User: The target is a winged helix-turn-helix DNA-binding protein from Streptomycetaceae.

Target sequence: MTTTRYVPPIPTAEYVAISREALAVLSLVELTANSFRLMYTLLAYQDPETGCAGLSQAEMGTLLGLSAPSVNRSVKQLADKGLAWLLEPGVYQIHPLLTGGKMRAGLAAVPRIESLDPERFGERLRQRYEGQLANLGIGA

Starting minibinder: SRRELRRIERDVRELQRELERLERDPNVTGRELRRLFDNMFDVLDRIIREFKEFPDEAYELFERLMAILEEFEDLLNEYGRRKAQ

Modelled complex:
């Protein structure tokens, strides 16, 4: 008796290049854990020529161990944030920042990635530099 | 407002000029570094308030300010080396 679940095969490309800028931007996007997991899945399954991932929501659920509503919420969140969006049933375009510029031909516009709340980022950044100033004896 | 964005752009240019002045000064003081820091973060707060209404313009100004902050960190490191000697 086998306990192996079916999963779609990962594309043959050995690895996917993601720039330091893309990683920094991703770290600033407010996503649920499931949406981050889905984002990594889409990146792993992307076509190296188009930056599109060929996965149905059912396949995403199988791969991630998520219910259909959980997958749908994660898909919607990625689209709302501009990270990946549906082109046609079972085909998702990943934002070109994340694919190294790969995008399916004929697309008219690329959504803007909605990053983390800038106020929270600004506060953390200020606190880091306040610490550096204090370490150097530079007072408020 | 677009008037505030123009003021922010002018202030970013002034921050860049002040940073460059301090980088050339072998006797930069902690007081001068503190003042530049406070000014940079005041401008950052103003940029952040513009993200909702003018995201493209605010993002460009934000990136320019981040580049200034990176150079400011280098200046802080140099200041620390001088004080350690």

Where do they meet?

Expert: Binder helices 2 and 3 lie against the target's C-terminal region, where hydrophobic side chains such as F121, L125, Y129 and L133 sit among charged ones. All structures and binding effects here come from computation, not measurement. Mutations are always in the binder, and the residues they touch are the target's.

User: The first step changes F to M at position 37 and E to D at 73. F37 rests against Y129, E130 and L133, while E73 pairs with R128 and hydrogen-bonds to Y129 and Q132. What happens?

Expert: It comes out about level with the parent sequence, the best design so far, which stays. M37 keeps Y129 and L133, and D73 trades R128 for target R20, so the rearranged contacts may compensate.

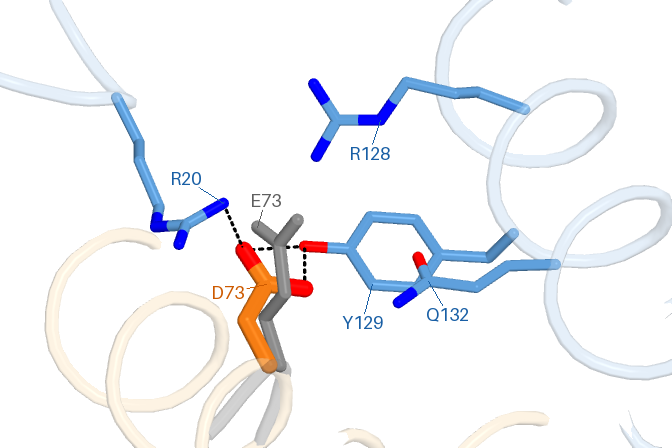
E to D at 73 near target R20, R128, Y129 and Q132, with the old binder overlaid on the new pose (old side chain gray, new orange, target blue). Only one of the repeated predictions is pictured each time, with dashes for its possible hydrogen bonds; the text follows the consensus of the predictions, so the two can differ.

User: What about G to V at 30 and L to S at 76? G30 grazes I138, and L76 meets Y129, L133 and L136.

Expert: The pair falls behind in the prediction, with no reliable placement. Serine probably serves that hydrophobic patch poorly, though V30 could also contribute.

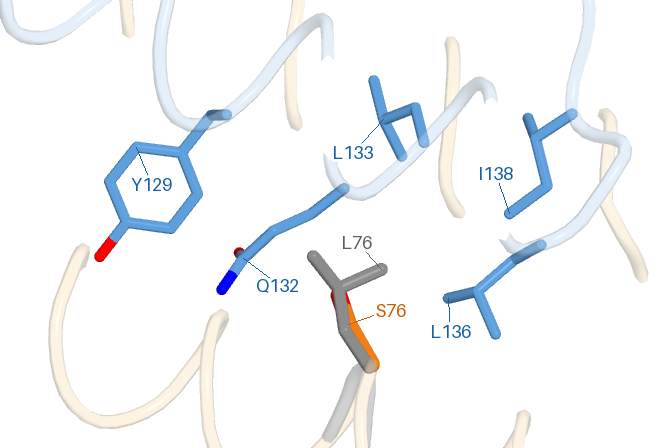
L to S at 76, overlaid on the earlier pose beside target Y129, L133 and L136.

User: Take F to L at 37, F to I at 41, D to E at 42 and I to R at 48. Both phenylalanines touch Y129, D42 brushes R126, and I48 meets P118 and E119.

Expert: This comes out behind, and its position is uncertain. Removing two rings while putting a charge beside P118 may erode the nonpolar face of binder helix 2.

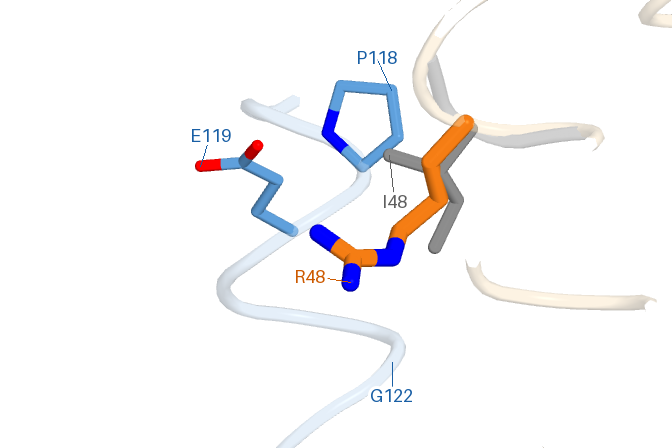
I to R at 48, overlaid on the earlier pose beside target P118, E119 and G122.

User: And E to I at 73 with Y to D at 79? E73 pairs with R128, and Y79 lies on L136 and I138.

Expert: The prediction puts it behind, without a settled pose. Isoleucine cannot form a salt bridge, and aspartate likely suits hydrophobic neighbours poorly.

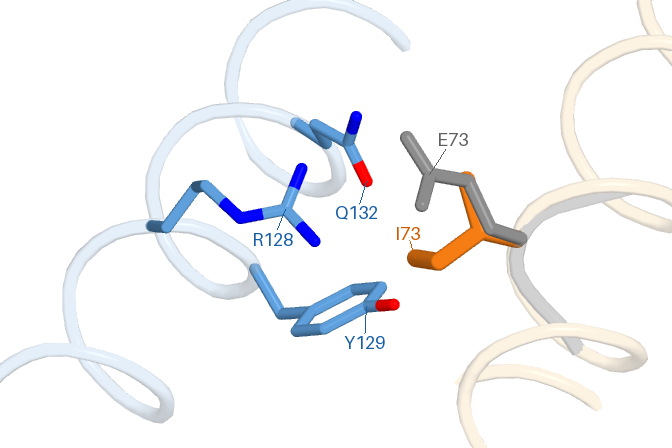
E to I at 73, overlaid on the earlier pose beside target R128, Y129 and Q132.

User: How about R to E at 34 and F to P at 37? R34 forms a salt bridge with E130, and both touch L133.

Expert: That lands behind, with no dependable complex. Glutamate may repel E130, and proline may disrupt the binder's helix.

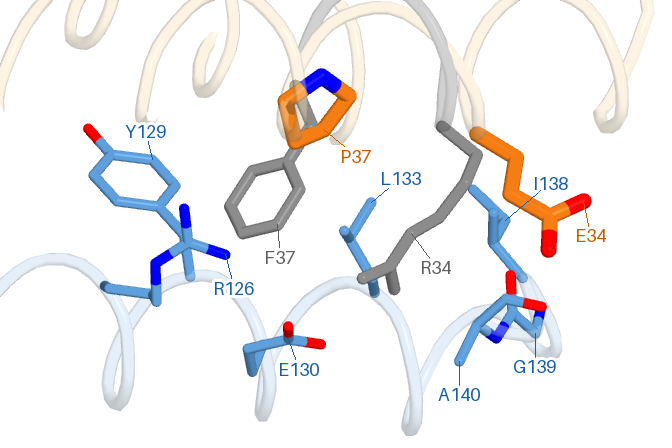
R to E at 34 and F to P at 37, overlaid on the earlier pose beside target Y129, E130 and L133.

User: Next are E to R at 60 and E to V at 63. E60 has no lasting contact, and E63 just reaches target E21.

Expert: This comes out far ahead in the prediction and becomes the parent sequence. V63 sits on P96, R60 brushes L107 and A108, and binder Y59 gains a hydrogen bond to H95. Valine plausibly suits the proline ring, and removing an acid near target E21 may ease repulsion, but neither mutation is tested alone.

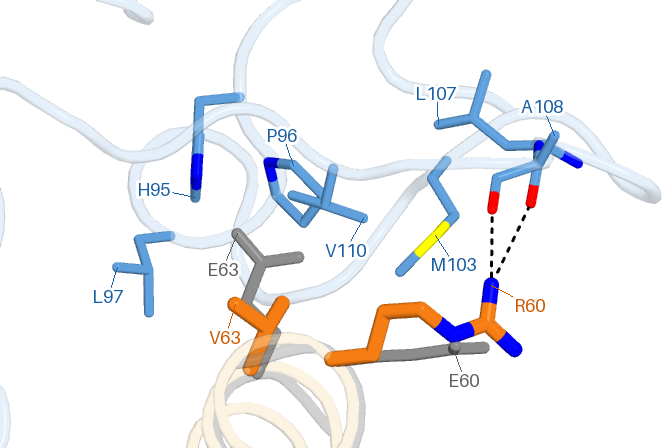
E to V at 63 and E to R at 60 near target H95, P96 and A108, with the old binder overlaid on the new pose.

User: What of A to K at 67 and L to F at 76? A67 skims G100 and G101, and L76 touches L133 and L136.

Expert: It comes out far behind. K67 meets G101, while F76 exchanges L133 for Q132. Either site may lack room for more bulk.

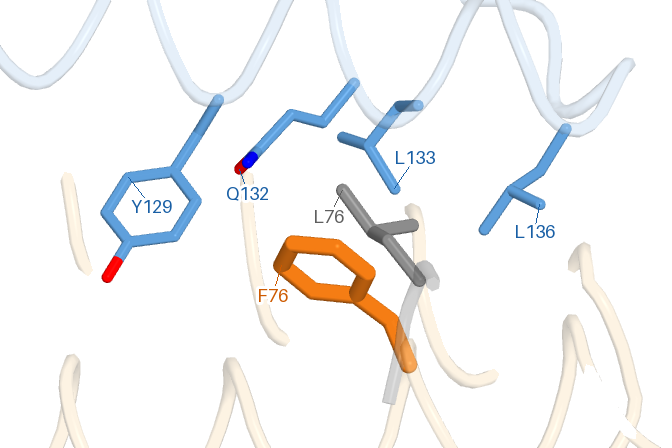
L to F at 76 near target Q132, L133 and L136.

User: Consider D to Q at 45 and V to L at 63. D45 pairs with R126, and V63 rests on P96.

Expert: The variant falls behind. Q45 has no stable partner, although binder D38 picks up R126. L63 adds V110, but binder P55 and Y59 lose hydrogen bonds to R112 and I113. The missing charge or a shifted fit could be responsible.

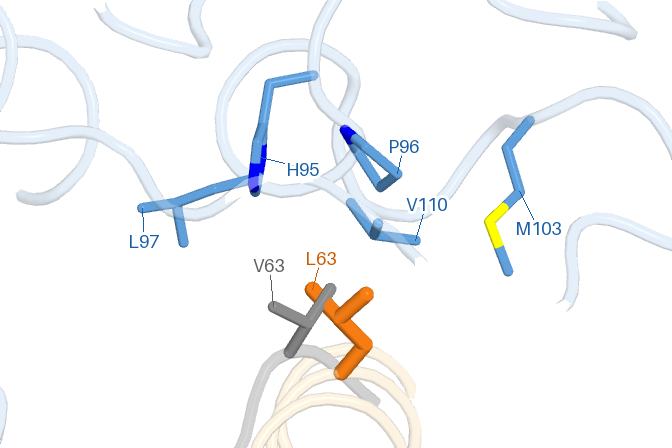
V to L at 63 near target P96 and V110.

User: And R to Q at 34 with E to N at 73? The old residues form salt bridges with E130 and R128, respectively.

Expert: The prediction is about even, so the parent sequence stays. Q34 makes only glancing contacts, while N73 hydrogen-bonds to R128 and Q132. New hydrogen bonds and extra packing on Y129 may offset both lost bridges.

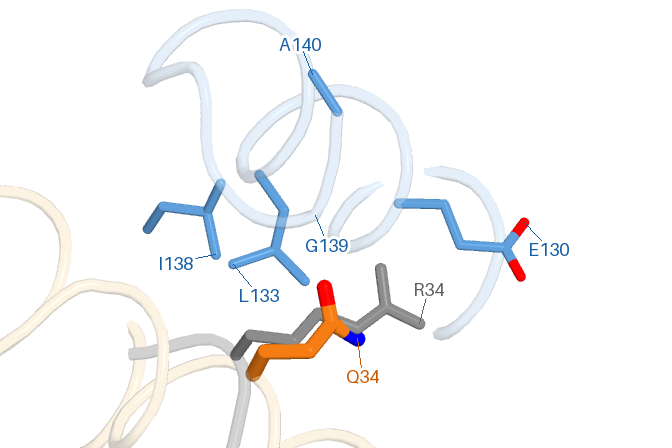
R to Q at 34 near target E130, L133 and I138.

User: How about L to V at 76 and G to A at 80? L76 touches L133 and L136, and G80 hardly reaches L136.

Expert: This step comes out ahead, and both mutations carry forward. V76 keeps L133 while A80 takes over L136. Two small nonpolar groups may fit this patch well, and alanine generally stabilizes helices relative to glycine.

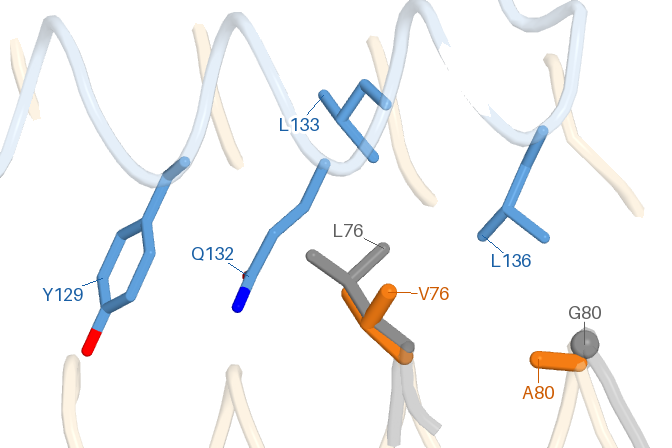
L to V at 76 and G to A at 80 near target L133 and L136.

User: Take D to M at 56, Y to W at 59, M to Y at 66 and Y to M at 79. D56 pairs with R112, Y59 hydrogen-bonds to H95 and I113, M66 meets L97 and F121, and Y79 meets L136 and I138.

Expert: It drops far behind and cannot be placed with confidence. Larger rings at 59 and 66 might crowd the interface, but the four effects cannot be separated.

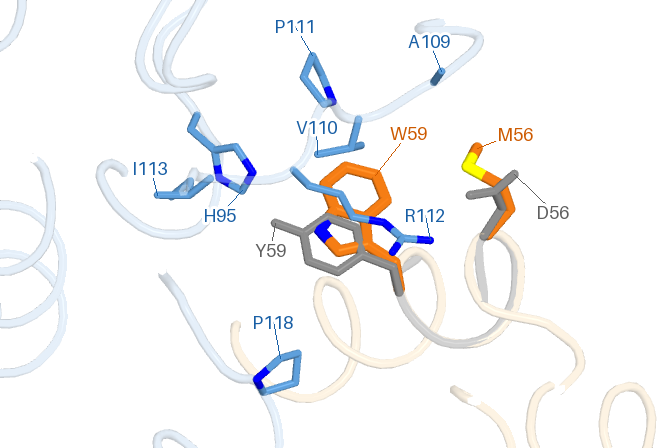
Y to W at 59 and D to M at 56, overlaid on the earlier pose beside target H95, R112 and I113.

User: What about M to L at 40 and E to D at 70? M40 has no regular target partner, and E70 lies against G100.

Expert: That comes out behind. L40 still lacks a partner and D70 still meets G100, so the contacts do not explain it.

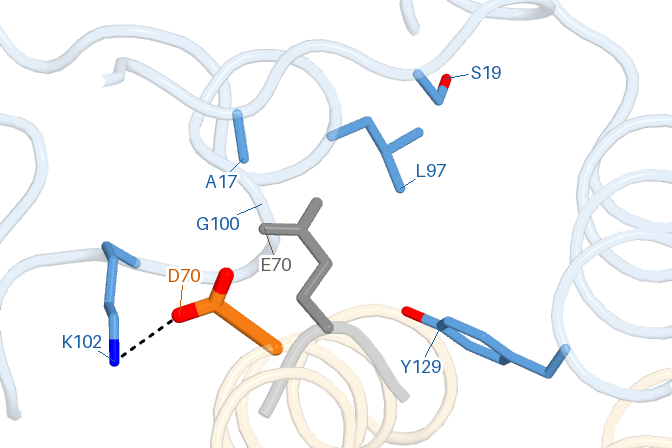
E to D at 70 near target L97, G100 and K102.

User: Next are R to S at 34, Y to F at 59, A to V at 67 and F to R at 72. The old partners include E130, H95, G101 (lightly) and Y129, respectively.

Expert: The prediction leaves it far behind, with its pose unresolved. Losing the tyrosine hydroxyl or the ring against Y129 could matter, as could the other changes.

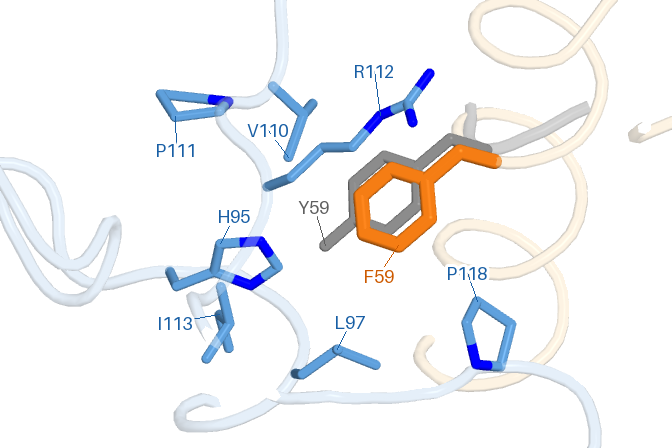
Y to F at 59, overlaid on the earlier pose beside target H95, R112 and I113.

User: And R to V at 34 with P to Y at 55? R34 engages E130 and the target's tail, and P55 makes a backbone hydrogen bond to R112.

Expert: These come out far behind, with no trustworthy pose. Glutamine is tolerated at 34 in an earlier step, so lost charge alone seems insufficient. Valine's nonpolar, branched shape or a disturbed start to binder helix 3 may contribute.

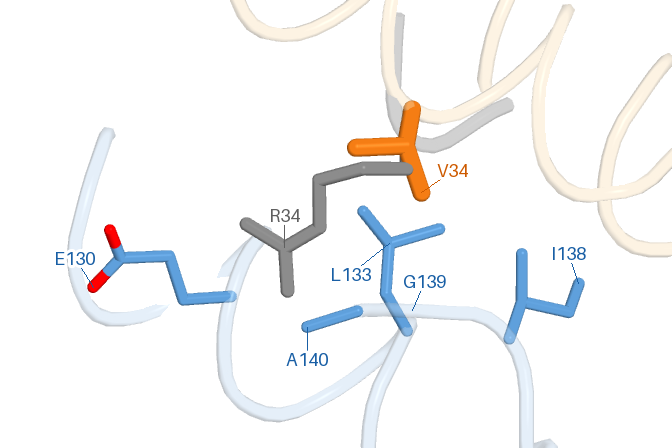
R to V at 34 near target E130, I138 and A140.

User: Consider L to N at 44, Y to W at 59, V to Q at 63 and Y to W at 79. The old contacts include G122, H95, P96 and I138, in that order.

Expert: The set falls far behind, and no clear arrangement emerges. Two nonpolar contacts turn polar and two rings grow, any of which might spoil the fit.

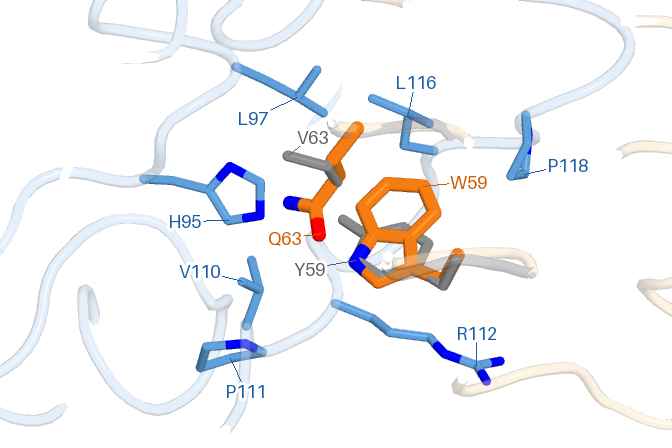
Y to W at 59 and V to Q at 63, overlaid on the earlier pose beside target H95, L97 and V110.

User: What of F to M at 51 and D to E at 56? F51 rests on P118, and D56 pairs with R112.

Expert: It ends up far behind in the prediction. M51 keeps P118, but E56 only grazes A109, and binder P55 also loses R112. The longer acid may fit this target loop poorly despite having the same charge.

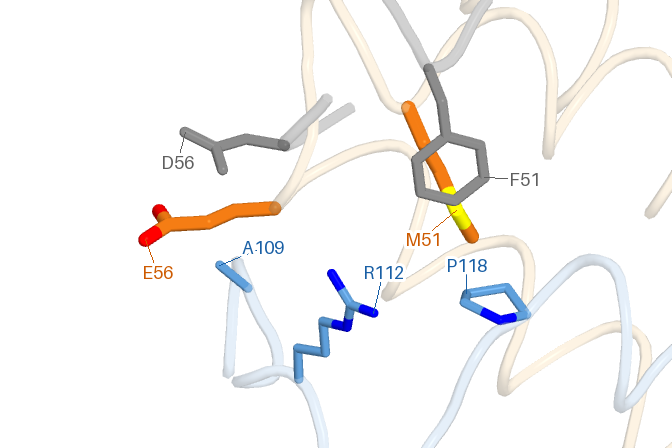
F to M at 51 and D to E at 56 near target A109, R112 and P118.

User: Take Q to E at 16, F to K at 37, F to M at 51 and E to Q at 70. Q16 has no persistent contact, F37 meets Y129, E130 and L133, F51 meets P118, and E70 meets G100.

Expert: Together they come out ahead, giving a new parent sequence. K37 keeps Y129 and L133 and adds a salt bridge to E130, plausibly because lysine offers both a nonpolar stem and a charged tip. M51 adds R112, Q70 keeps G100, and E16 remains unengaged. No single mutation can take the credit. Binder D56 loses its bridge to R112, so that bridge appears dispensable here.

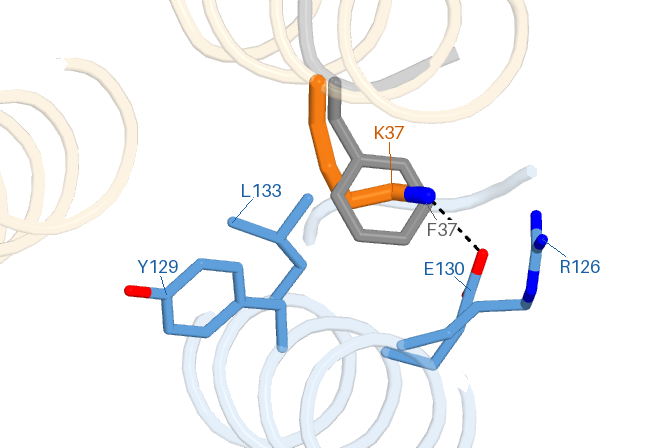
F to K at 37 near target Y129, E130 and L133.

User: How about F to W at 41 and D to Q at 45? F41 lies across L125, R126 and Y129, and D45 pairs with R126.

Expert: The pair comes out behind. W41 touches E123 and R126, leaving L125 and Y129, and Q45 loses the bridge. Both steps containing Q45 fall behind, which suggests the acid helps, though neither isolates it.

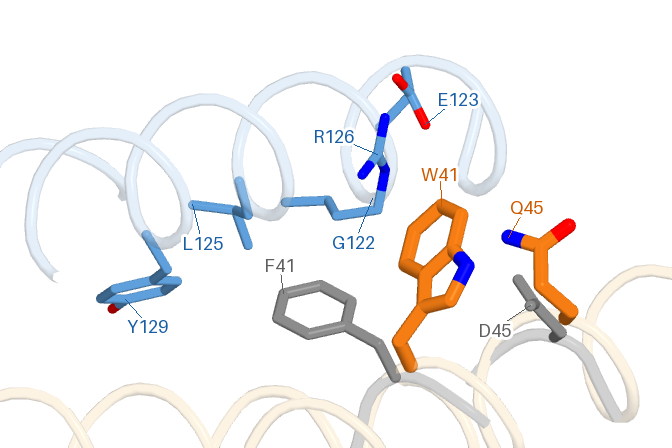
F to W at 41 and D to Q at 45 near target E123, L125, R126 and Y129.

User: And Y to F at 59 with M to Q at 66? Y59 hydrogen-bonds to H95, and M66 nestles against L97, F121 and L125.

Expert: This lands far behind in the prediction, without a convincing pose. Phenylalanine lacks the bonding hydroxyl, and glutamine brings an amide to a hydrophobic patch, so either could be costly.

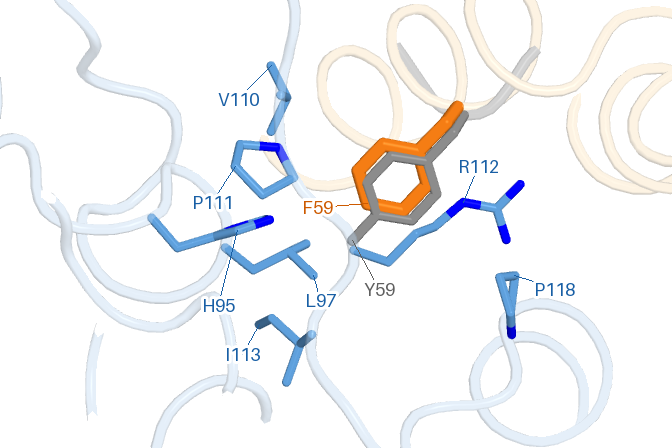
Y to F at 59, overlaid on the earlier pose beside target H95, V110 and P118.

User: Which design is best overall?

Expert: The one that introduces K37, which comes out far ahead of the start and has a confidently predicted interface. It carries E16, K37, M51, R60, V63, Q70, V76 and A80.

Final sequence: SRRELRRIERDVRELERELERLERDPNVTGRELRRLKDNMFDVLDRIIREMKEFPDEAYRLFVRLMAILQEFEDLVNEYARRKAQ

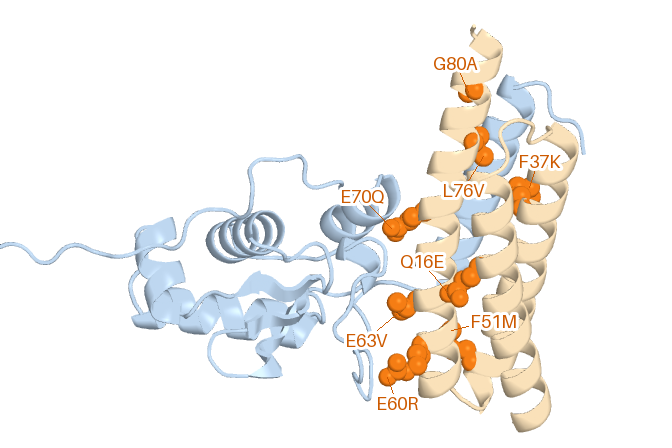
The final complex, with the target pale blue, the binder pale orange and side chains that differ from the start as orange spheres.

User: What does this target want from a binder?

Expert: The predictions favor a closely fitted nonpolar face across two helices. Binder F41, L69 and F72 gather around target Y129, M66 covers L97, F121 and L125, and I48, M51 and F62 meet P118. Compact side chains suit 63, 76 and 80, against P96, L133 and L136, while tyrosine suits 59, bonding to H95, and 79, against I138.

Around that face, they favor long positive side chains at 34 and 37 near E130, an acid at 45 for R126, and an acid or amide at 73 near R128, although some salt bridges appear replaceable.

Because the mutations come in groups, the cautions are inferences: avoid extra bulk at 41, 59, 66 and 76, polar replacements at 63, 66 and 76, removing the hydroxyl at 59, replacing P55 or D56, and proline within helix 2.